# A helical minibinder for a bacterial PqqD family protein

The surface covered on this target, a bacterial PqqD family protein, runs from a loop across a pair of strands to the face of a helix. Its middle is largely hydrophobic, with polar and charged groups at both ends. A 66-residue minibinder lays its first helix along it.

Target sequence: MSTVMGKRVKKVSQNYMDTVMHHNPEYKWSVNEDGIVVIDVINKGIHHKIAQKFFHKPETSHISLDKHGSKLWISIDGSKTVYDILNIMSDAFPDEKKYMLNRVIAFMQTLQNNKFIYADTNKKQQ

Starting binder: SEKEAELSYLQNKMIQLQFYIVETQIDLQEAEDEGNEEAVKKAKSKLKKLKKAMSQAQKKYDAVLQ

Co-folded model of the target and the binder:
């Protein structure tokens, strides 16, 4: 399950750090009273209130991030690189700077793997 | 379909658990490096509970998929 920490961080650091990320507009999101980002994901197979009642499952799943993931998510604006976001996160949580690279990489990969964000196809003249 | 809806719900639940696990793994690493024994204990306990919840969700997912 935890197959990516450390080793992946080293391997992707240069090229990945220059990547510009975008929110996937397919997923609505909001910020709650505690400043936590909640990403809304529609449950497949539940399209109407009648079907929801019939299947006994909520129409929408709510994916809550923690305080670090929330700041990272909000910082993704389609113009900032992963490196820019690392700097933003380090400034926002200065007492946690030692592990911030690991945290940013793990969160970015988790968001990307679940298609909540995507990499810019026209990044930096490549 | 009822099967499709159940699989989707379980998948989204596992996604939430994935974020919680990642968050807790980093907290544990940080606590261990700082020598904060209370934080280490809390993070380990939380991680154990999260991994158990993930395993149960995966088991249900596999049973429905079968």
């Amino acid at each position: 399950m935890s197959t990516v920490m450390g080793k992946r961080v080293k391997k992707v650091s240069q090229n990945y750090m220059d990547t510009v990320m975008h929110h996937n507009p397919e997923y609505k999101w909001s910020v709650n009273e505690d400043g936590i980002v909640v990403i809304d994901v529609i449950n497949k197979g539940i399209h109407h209130k009648i079907a929801q009642k019939f299947f006994h499952k909520p129409e929408t799943s709510h994916i809550s991030l923690d305080k670090h993931g929330s700041k990272l998510w909000i910082s993704i604006d389609g113009s900032k690189t992963v490196y820019d976001i690392l700097n933003i996160m380090s400034d926002a949580f200065p007492d946690e700077k030692k592990y911030m690279l690991n945290r940013v990489i793990a969160f970015m990969q988790t968001l990307q793997n679940n298609k909540f964000i995507y990499a810019d196809t026209n990044k930096k003249q490549q | 379909s009822e099967k499709e809806a159940e699989l989707s719900y379980l998948q989204n639940k596992m996604i939430q658990l994935q974020f919680y696990i990642v968050e807790t793994q980093i907290d544990l690493q940080e606590a261990e490096d700082e020598g904060n024994e209370e934080a280490v204990k809390k993070a380990k306990s939380k991680l154990k509970k999260l991994k158990k919840a993930m395993s149960q969700a995966q088991k249900k997912y596999d049973a429905v998929l079968q």

None of these binders was made or assayed; all structures and binding effects are computed. Each mutant is compared with the parent sequence, the best design up to that point. Edited residues always belong to the binder, and their contact partners to the target.

## The loop and the hydrophobic middle

What do Glu6Leu and Ile15Leu do together? Glu6 forms a salt bridge with target Lys57, while Ile15 nestles against Ile63, Asn114 and Phe116. Computed binding goes down sharply. Leu6 touches Phe55 instead of Lys57, and Leu15 loses Ile63, perhaps because leucine branches farther from the backbone. Either edit could be responsible.

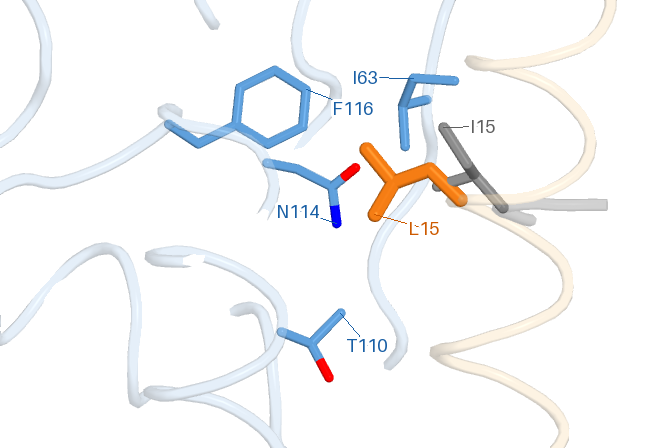
Ile15Leu is shown with Ile63, Asn114 and Phe116, with the old side chain gray, the new one orange and target residues blue. Only one of the repeated predictions is pictured each time, with dashes for its possible hydrogen bonds; the text follows the consensus of the predictions, so the two can differ.

What about Glu6Trp alone, replacing the partner of Lys57? Predicted binding is essentially unchanged, and the parent sequence stays. Trp6 finds no lasting contact, so the salt bridge seems dispensable, which casts suspicion on Ile15Leu in the previous mutant.

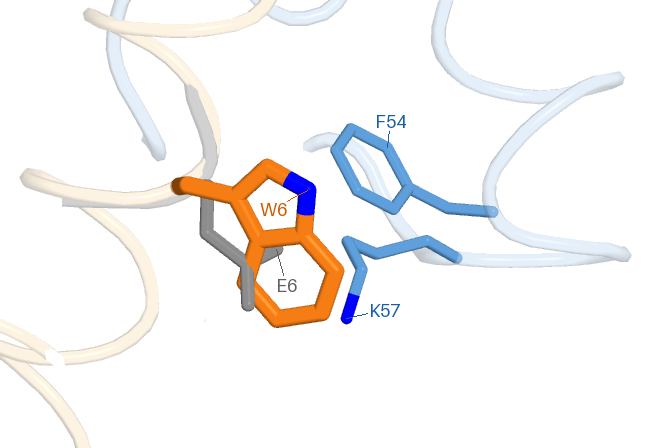
Glu6Trp is shown with target Phe54 and Lys57.

How do Ser8Gln and Glu23Tyr fare? Ser8 lies against Asn43 and Lys44, hydrogen bonding to the Lys44 backbone; Glu23 bonds to the backbone of Asp66 despite their like charges. The mutant comes out far behind in the prediction. Tyr23 keeps its bond and adds Leu65 and Phe107, but Gln8 retains only packing with Lys44, and binder Asn12 and Gln29 also lose contacts. Extra bulk at either site may unseat the helix.

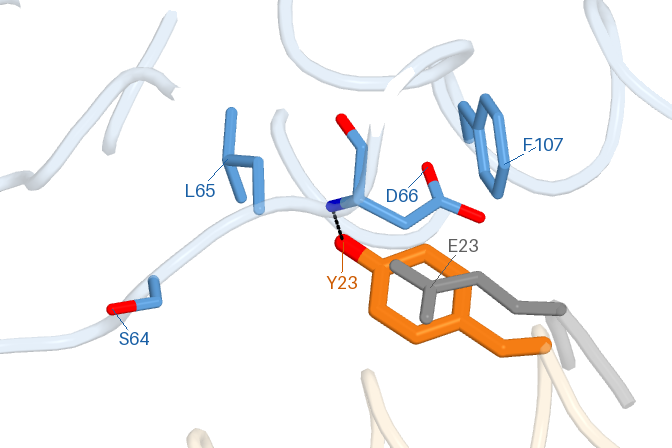
Glu23Tyr appears beside target Leu65, Asp66 and Phe107.

What follows from Phe19Asp with Glu23Asn? Glu23 borders Asp66, and Phe19 sits among Ile63, Leu65, Phe107, Thr110, Leu111 and Phe116. This is a far poorer predicted binder, and it can no longer be placed reliably on the target. Putting a charge into a hydrophobic pocket is the likely cause, though the edits are not separated.

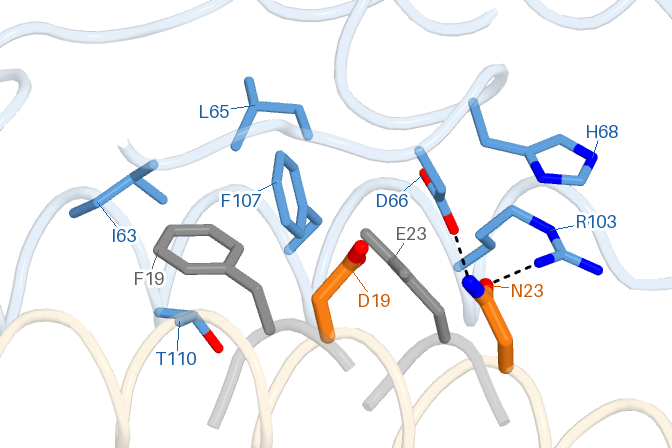
Phe19Asp and Glu23Asn are drawn with target Ile63, Leu65, Asp66 and Phe107.

Do Ile15Gln and Met54Leu change anything? Ile15 touches Ile63, Asn114 and Phe116, whereas Met54, on the second helix, has no regular partner. The pair is predicted to weaken binding. Gln15 gains a hydrogen bond to Asn114 but loses Ile63, and Leu54 stays out of contact. Both replacements for Ile15 miss Ile63, suggesting that this packing matters.

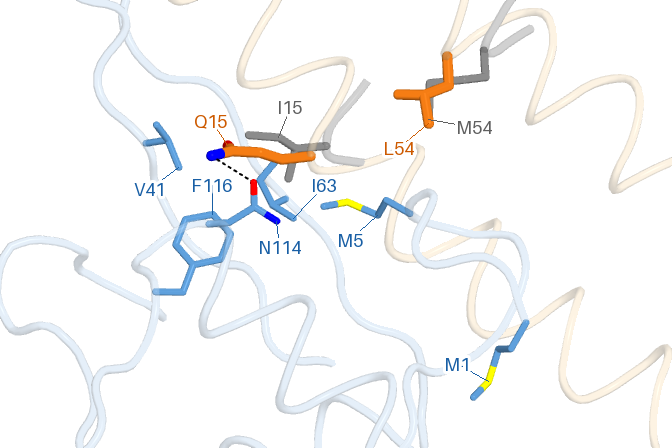
Ile15Gln and Met54Leu are shown with target Ile63, Asn114 and Phe116.

What does Gln18Val do? Gln18 hydrogen bonds to Asn114. The mutant is expected to be a much weaker binder. Val18 rests on Thr110, the binder shifts, and its Ile15 leaves target Ile63. The glutamine's bond, which valine cannot make, probably helps position the helix.

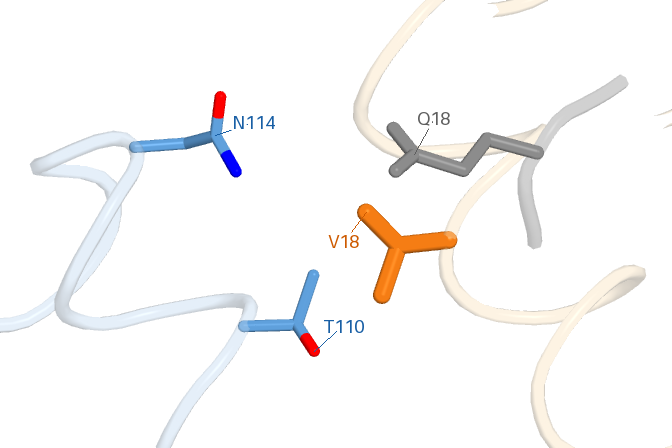
Gln18Val appears with target Thr110 and Asn114.

Where do Asn12Asp and Glu23Asn lead? Asn12 touches Val41 and Ser61 and hydrogen bonds to Asn43; Glu23 bonds to the Asp66 backbone. Computed binding drops steeply. Asp12 contacts only Ser61, now with a hydrogen bond, while Asn23 bonds to Asp66. A neutral amide may suit position 12 better than a charge, but Glu23Asn could share the blame.

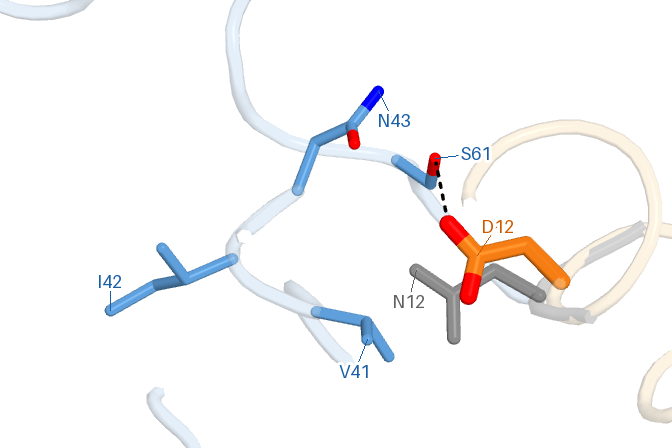
Asn12Asp is drawn with target Val41, Asn43 and Ser61.

## The charged edge around target Tyr99

What is the effect of Gln11Lys with Glu30Ser? Gln11 has no consistent contact, while Glu30 leans on Tyr99 close to the like-charged Glu96. The mutant comes out ahead in the prediction and becomes the parent sequence. Ser30 keeps Tyr99, and Lys11 finds no partner. Relief of charge repulsion is a plausible reason, although Lys11 may contribute.

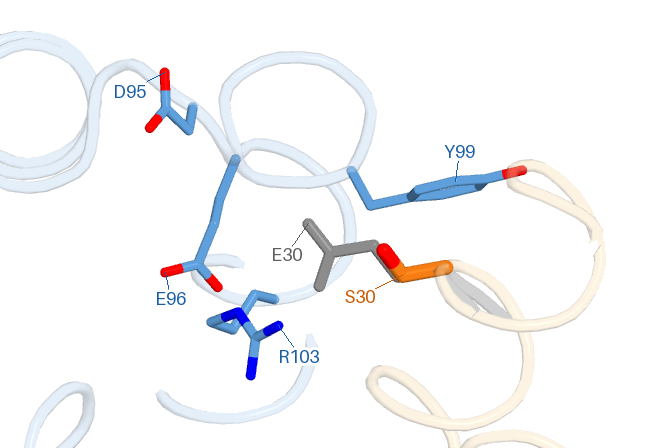
Glu30Ser is shown with target Glu96, Tyr99 and Arg103.

How do Glu23Gly and Ser30Gln compare? In this parent sequence, Glu23 lies against Asp66, bonds to His68 and pairs with Arg103; Ser30 touches Tyr99. The prediction is about level, so neither edit is kept. Gly23 only grazes the target, while Gln30 retains Tyr99 and bonds to the Asp95 backbone. Binder Tyr20 gains a hydrogen bond and binder Asp33 loses a salt bridge, so gains and losses may cancel.

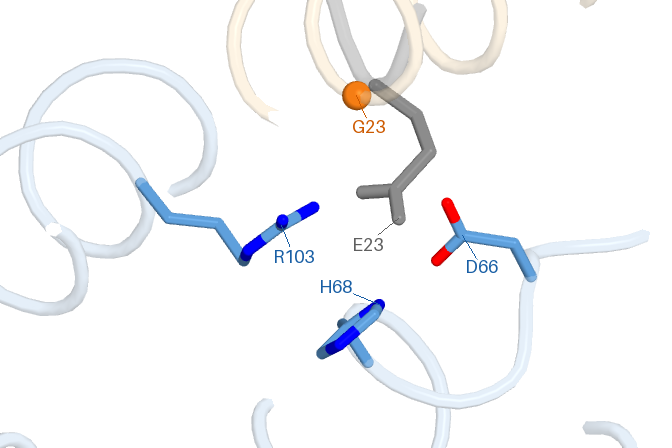
Glu23Gly appears with target Asp66, His68 and Arg103.

What if Ser30Gln comes with Gln29Glu instead? Both old residues rest on Tyr99. Computed binding hardly moves, and the parent sequence stands. Gln30 holds that contact, while Glu29 merely brushes Asn102. Either neutral side chain seems acceptable at position 30.

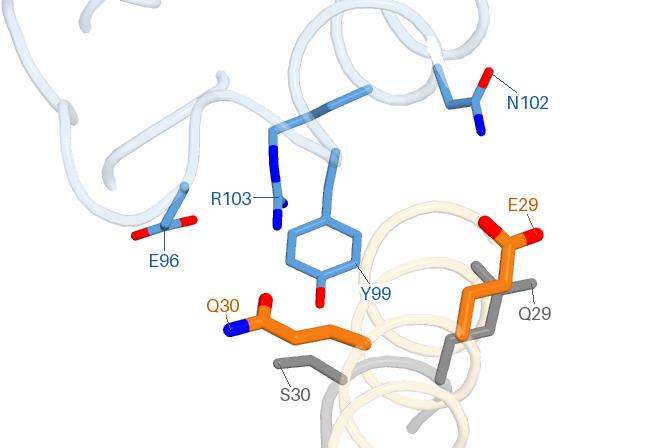
Ser30Gln and Gln29Glu are drawn with target Tyr99 and Asn102.

## The loop rim and the central pocket

What does Ala5Leu do at the binder's N-terminal end? Ala5 touches Gly45 in the target loop. Predicted binding stays much the same, and alanine remains. Leu5 reaches Asn43, Ile46 and Lys57, and its backbone bonds to that of Lys44. These added contacts bring no evident benefit.

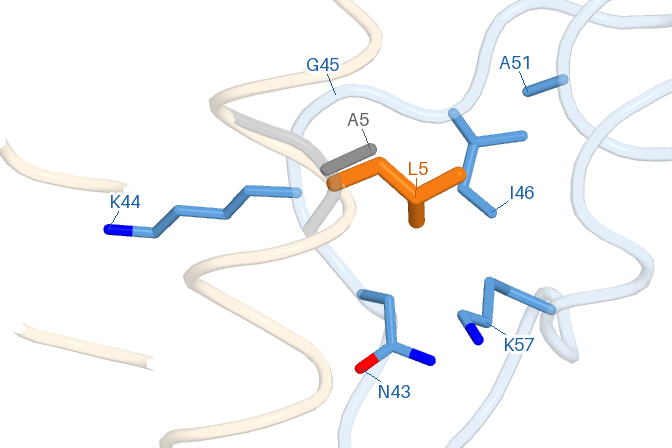
Ala5Leu is shown with target Asn43, Gly45, Ile46 and Lys57.

How does the pocket respond to Phe19Val? Phe19 spans it, from Ile63 and Leu65 across to Phe107 and Phe116. The mutant is a poorer predicted binder. Val19 reaches only Phe107, suggesting that the pocket needs size as well as hydrophobicity.

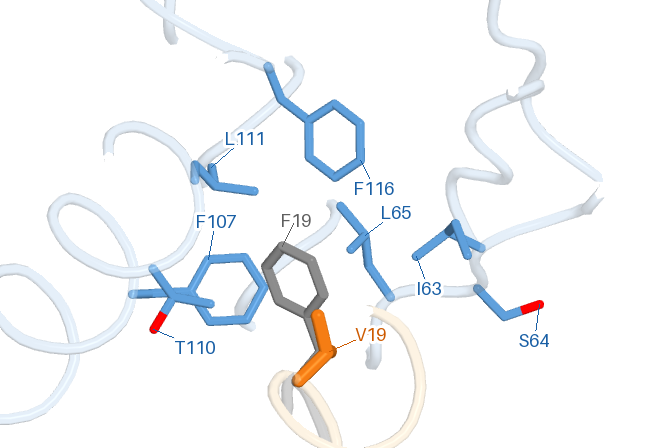
Phe19Val appears among target Ile63, Leu65, Phe107 and Phe116.

What happens with Ala5Glu and Tyr20Ser? Ala5 sits on Gly45, and Tyr20 just skims Ser64. Computed binding goes down. Glu5 makes only glancing contacts, Ser20 has no stable one, and binder Ser8 loses its hold on Lys44. Glutamate may disturb the fit at the loop, but removing the tyrosine could also matter.

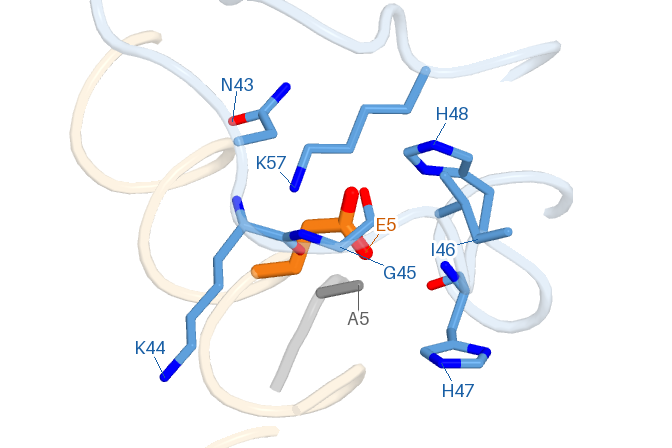
Ala5Glu is drawn with target Lys44, Gly45, Ile46 and His48.

## The flanks at target Glu59 and Arg103

What comes of Tyr9Lys with Glu23Gly? Tyr9 lies on Lys57 and Pro58; Glu23 engages His68 and Arg103 but sits close to the acidic Asp66. The pair is predicted to strengthen binding, and both edits are carried forward. Lys9 forms a salt bridge with Glu59, Gly23 scarcely meets the target, and binder Ser8 and Asn12 gain hydrogen bonds to Asn43 and Ser61, respectively. Better charge matching may explain this, though neither edit is isolated.

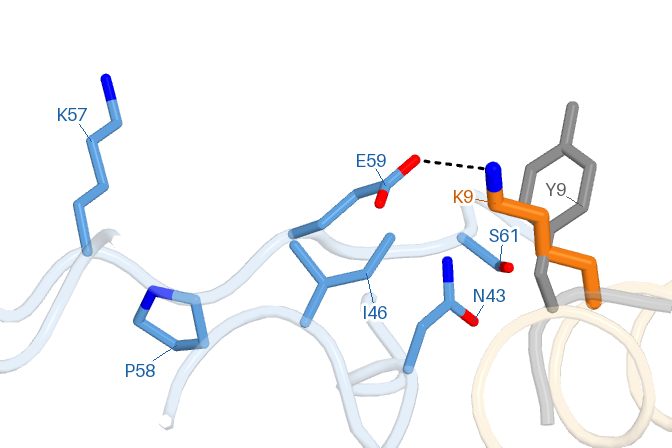
Tyr9Lys is shown with target Lys57, Pro58 and Glu59.

What about Ala5Met with the reversal Lys9Tyr? Ala5 now touches Ile46 and shares a backbone bond with Lys44, while Lys9 pairs with Glu59. The mutant roughly ties in the prediction and is set aside. Met5 keeps alanine's contacts, and Tyr9 returns to Lys57 and Pro58. The Glu59 salt bridge therefore seems replaceable.

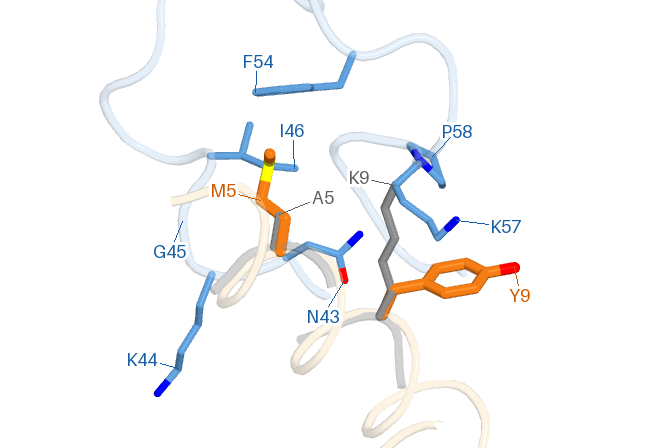
Ala5Met and Lys9Tyr appear with target Lys44, Ile46, Lys57 and Pro58.

Does Gly23Asp make a difference? Gly23 has only faint contact with Asp66 and Arg103. Computed binding holds steady, so glycine stays. Asp23 touches Phe107, bonds to His68 and forms a salt bridge with Arg103, but repulsion from Asp66 may offset these gains.

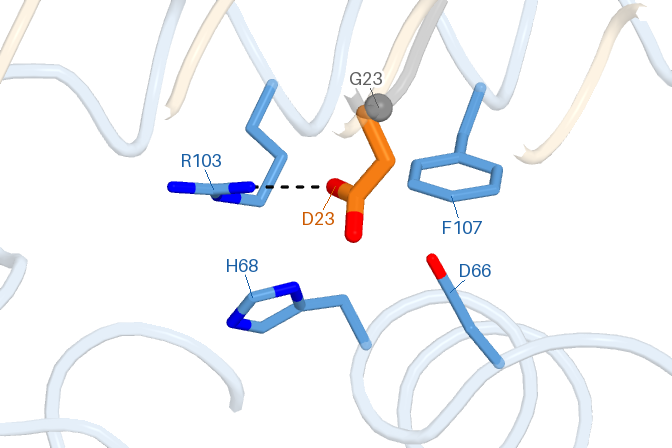
Gly23Asp is drawn with target Asp66, His68, Arg103 and Phe107.

How does Ile26Gly fare? Ile26 presses against Asn102 and Arg103. The mutant is a better predicted binder and becomes the parent sequence. Gly26 makes a backbone hydrogen bond to Arg103, and binder Ser30 leaves Tyr99 to bond with the same arginine. Removing the side chain probably lets Arg103 approach the helix, outweighing glycine's usual cost to helix stability.

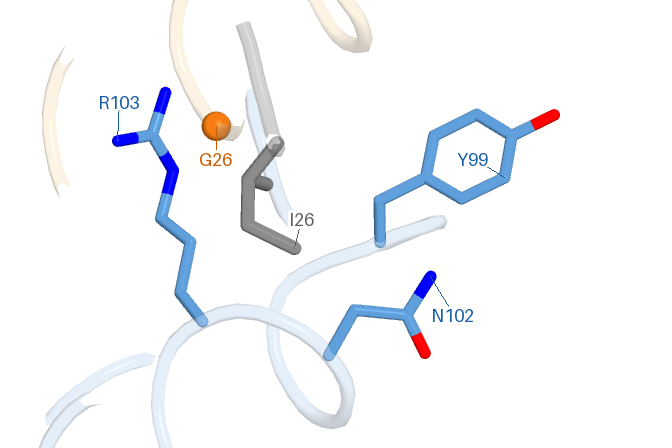
Ile26Gly is shown with target Tyr99, Asn102 and Arg103.

What do Gln25Glu and Gln29Glu bring? Gln25 has no lasting partner, while Gln29 touches Tyr99 and bonds to Asn102. Expected binding is about the same, and neither edit is kept. Glu25 remains free; Glu29 preserves both contacts and adds target Arg8, so the extra charge appears tolerated.

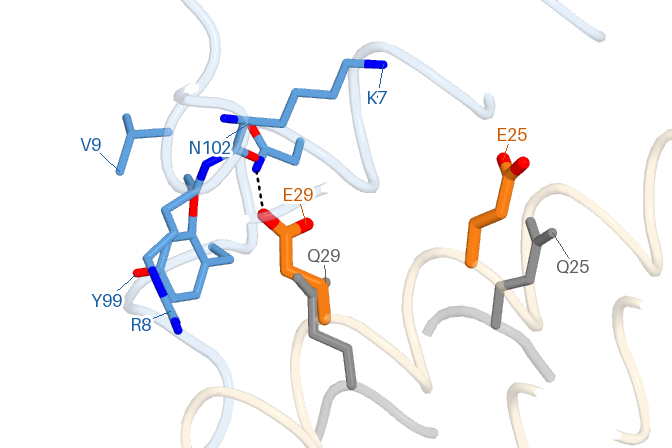
Gln29Glu and Gln25Glu appear with target Arg8, Tyr99 and Asn102.

## The whole interface

The best design carries Tyr9Lys, Gln11Lys, Glu23Gly, Ile26Gly and Glu30Ser. It comes out far ahead of the start in the prediction, with a confidently modelled interface.

Final binder: SEKEAELSKLKNKMIQLQFYIVGTQGDLQSAEDEGNEEAVKKAKSKLKKLKKAMSQAQKKYDAVLQ

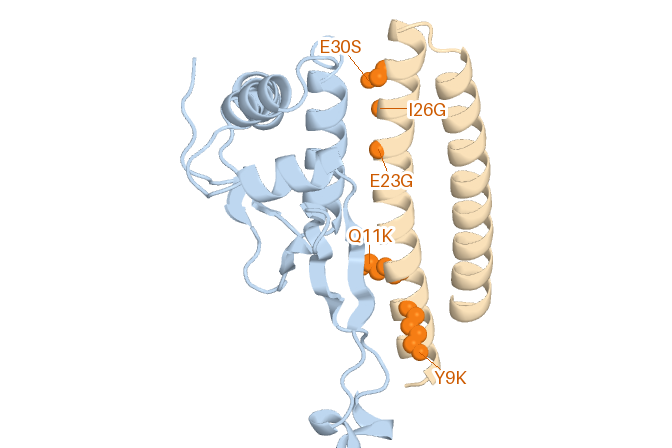
The final complex shows the target in pale blue and the binder in pale orange, with side chains that differ from the start as orange spheres.

The predictions favor a helix anchored by a large hydrophobic side chain, Phe19, in the central pocket and steadied by the amide of Gln18 at target Asn114. Paired edits also argue, less directly, for keeping the binder's branched Ile15, neutral Asn12 and small Ser8.

Near target Arg103 and its acidic neighbors, they favor room and neutrality: glycine at binder position 26 and probably an uncharged polar residue at 30. Position 23 accepts glycine or aspartate, and position 9 lysine or tyrosine, while extra hydrophobic bulk at 5 or 6 brings no predicted gain. The edits to avoid are those that shrink or charge the anchor at 19, remove the hydrogen bond at 18, or pull position 15 away from target Ile63.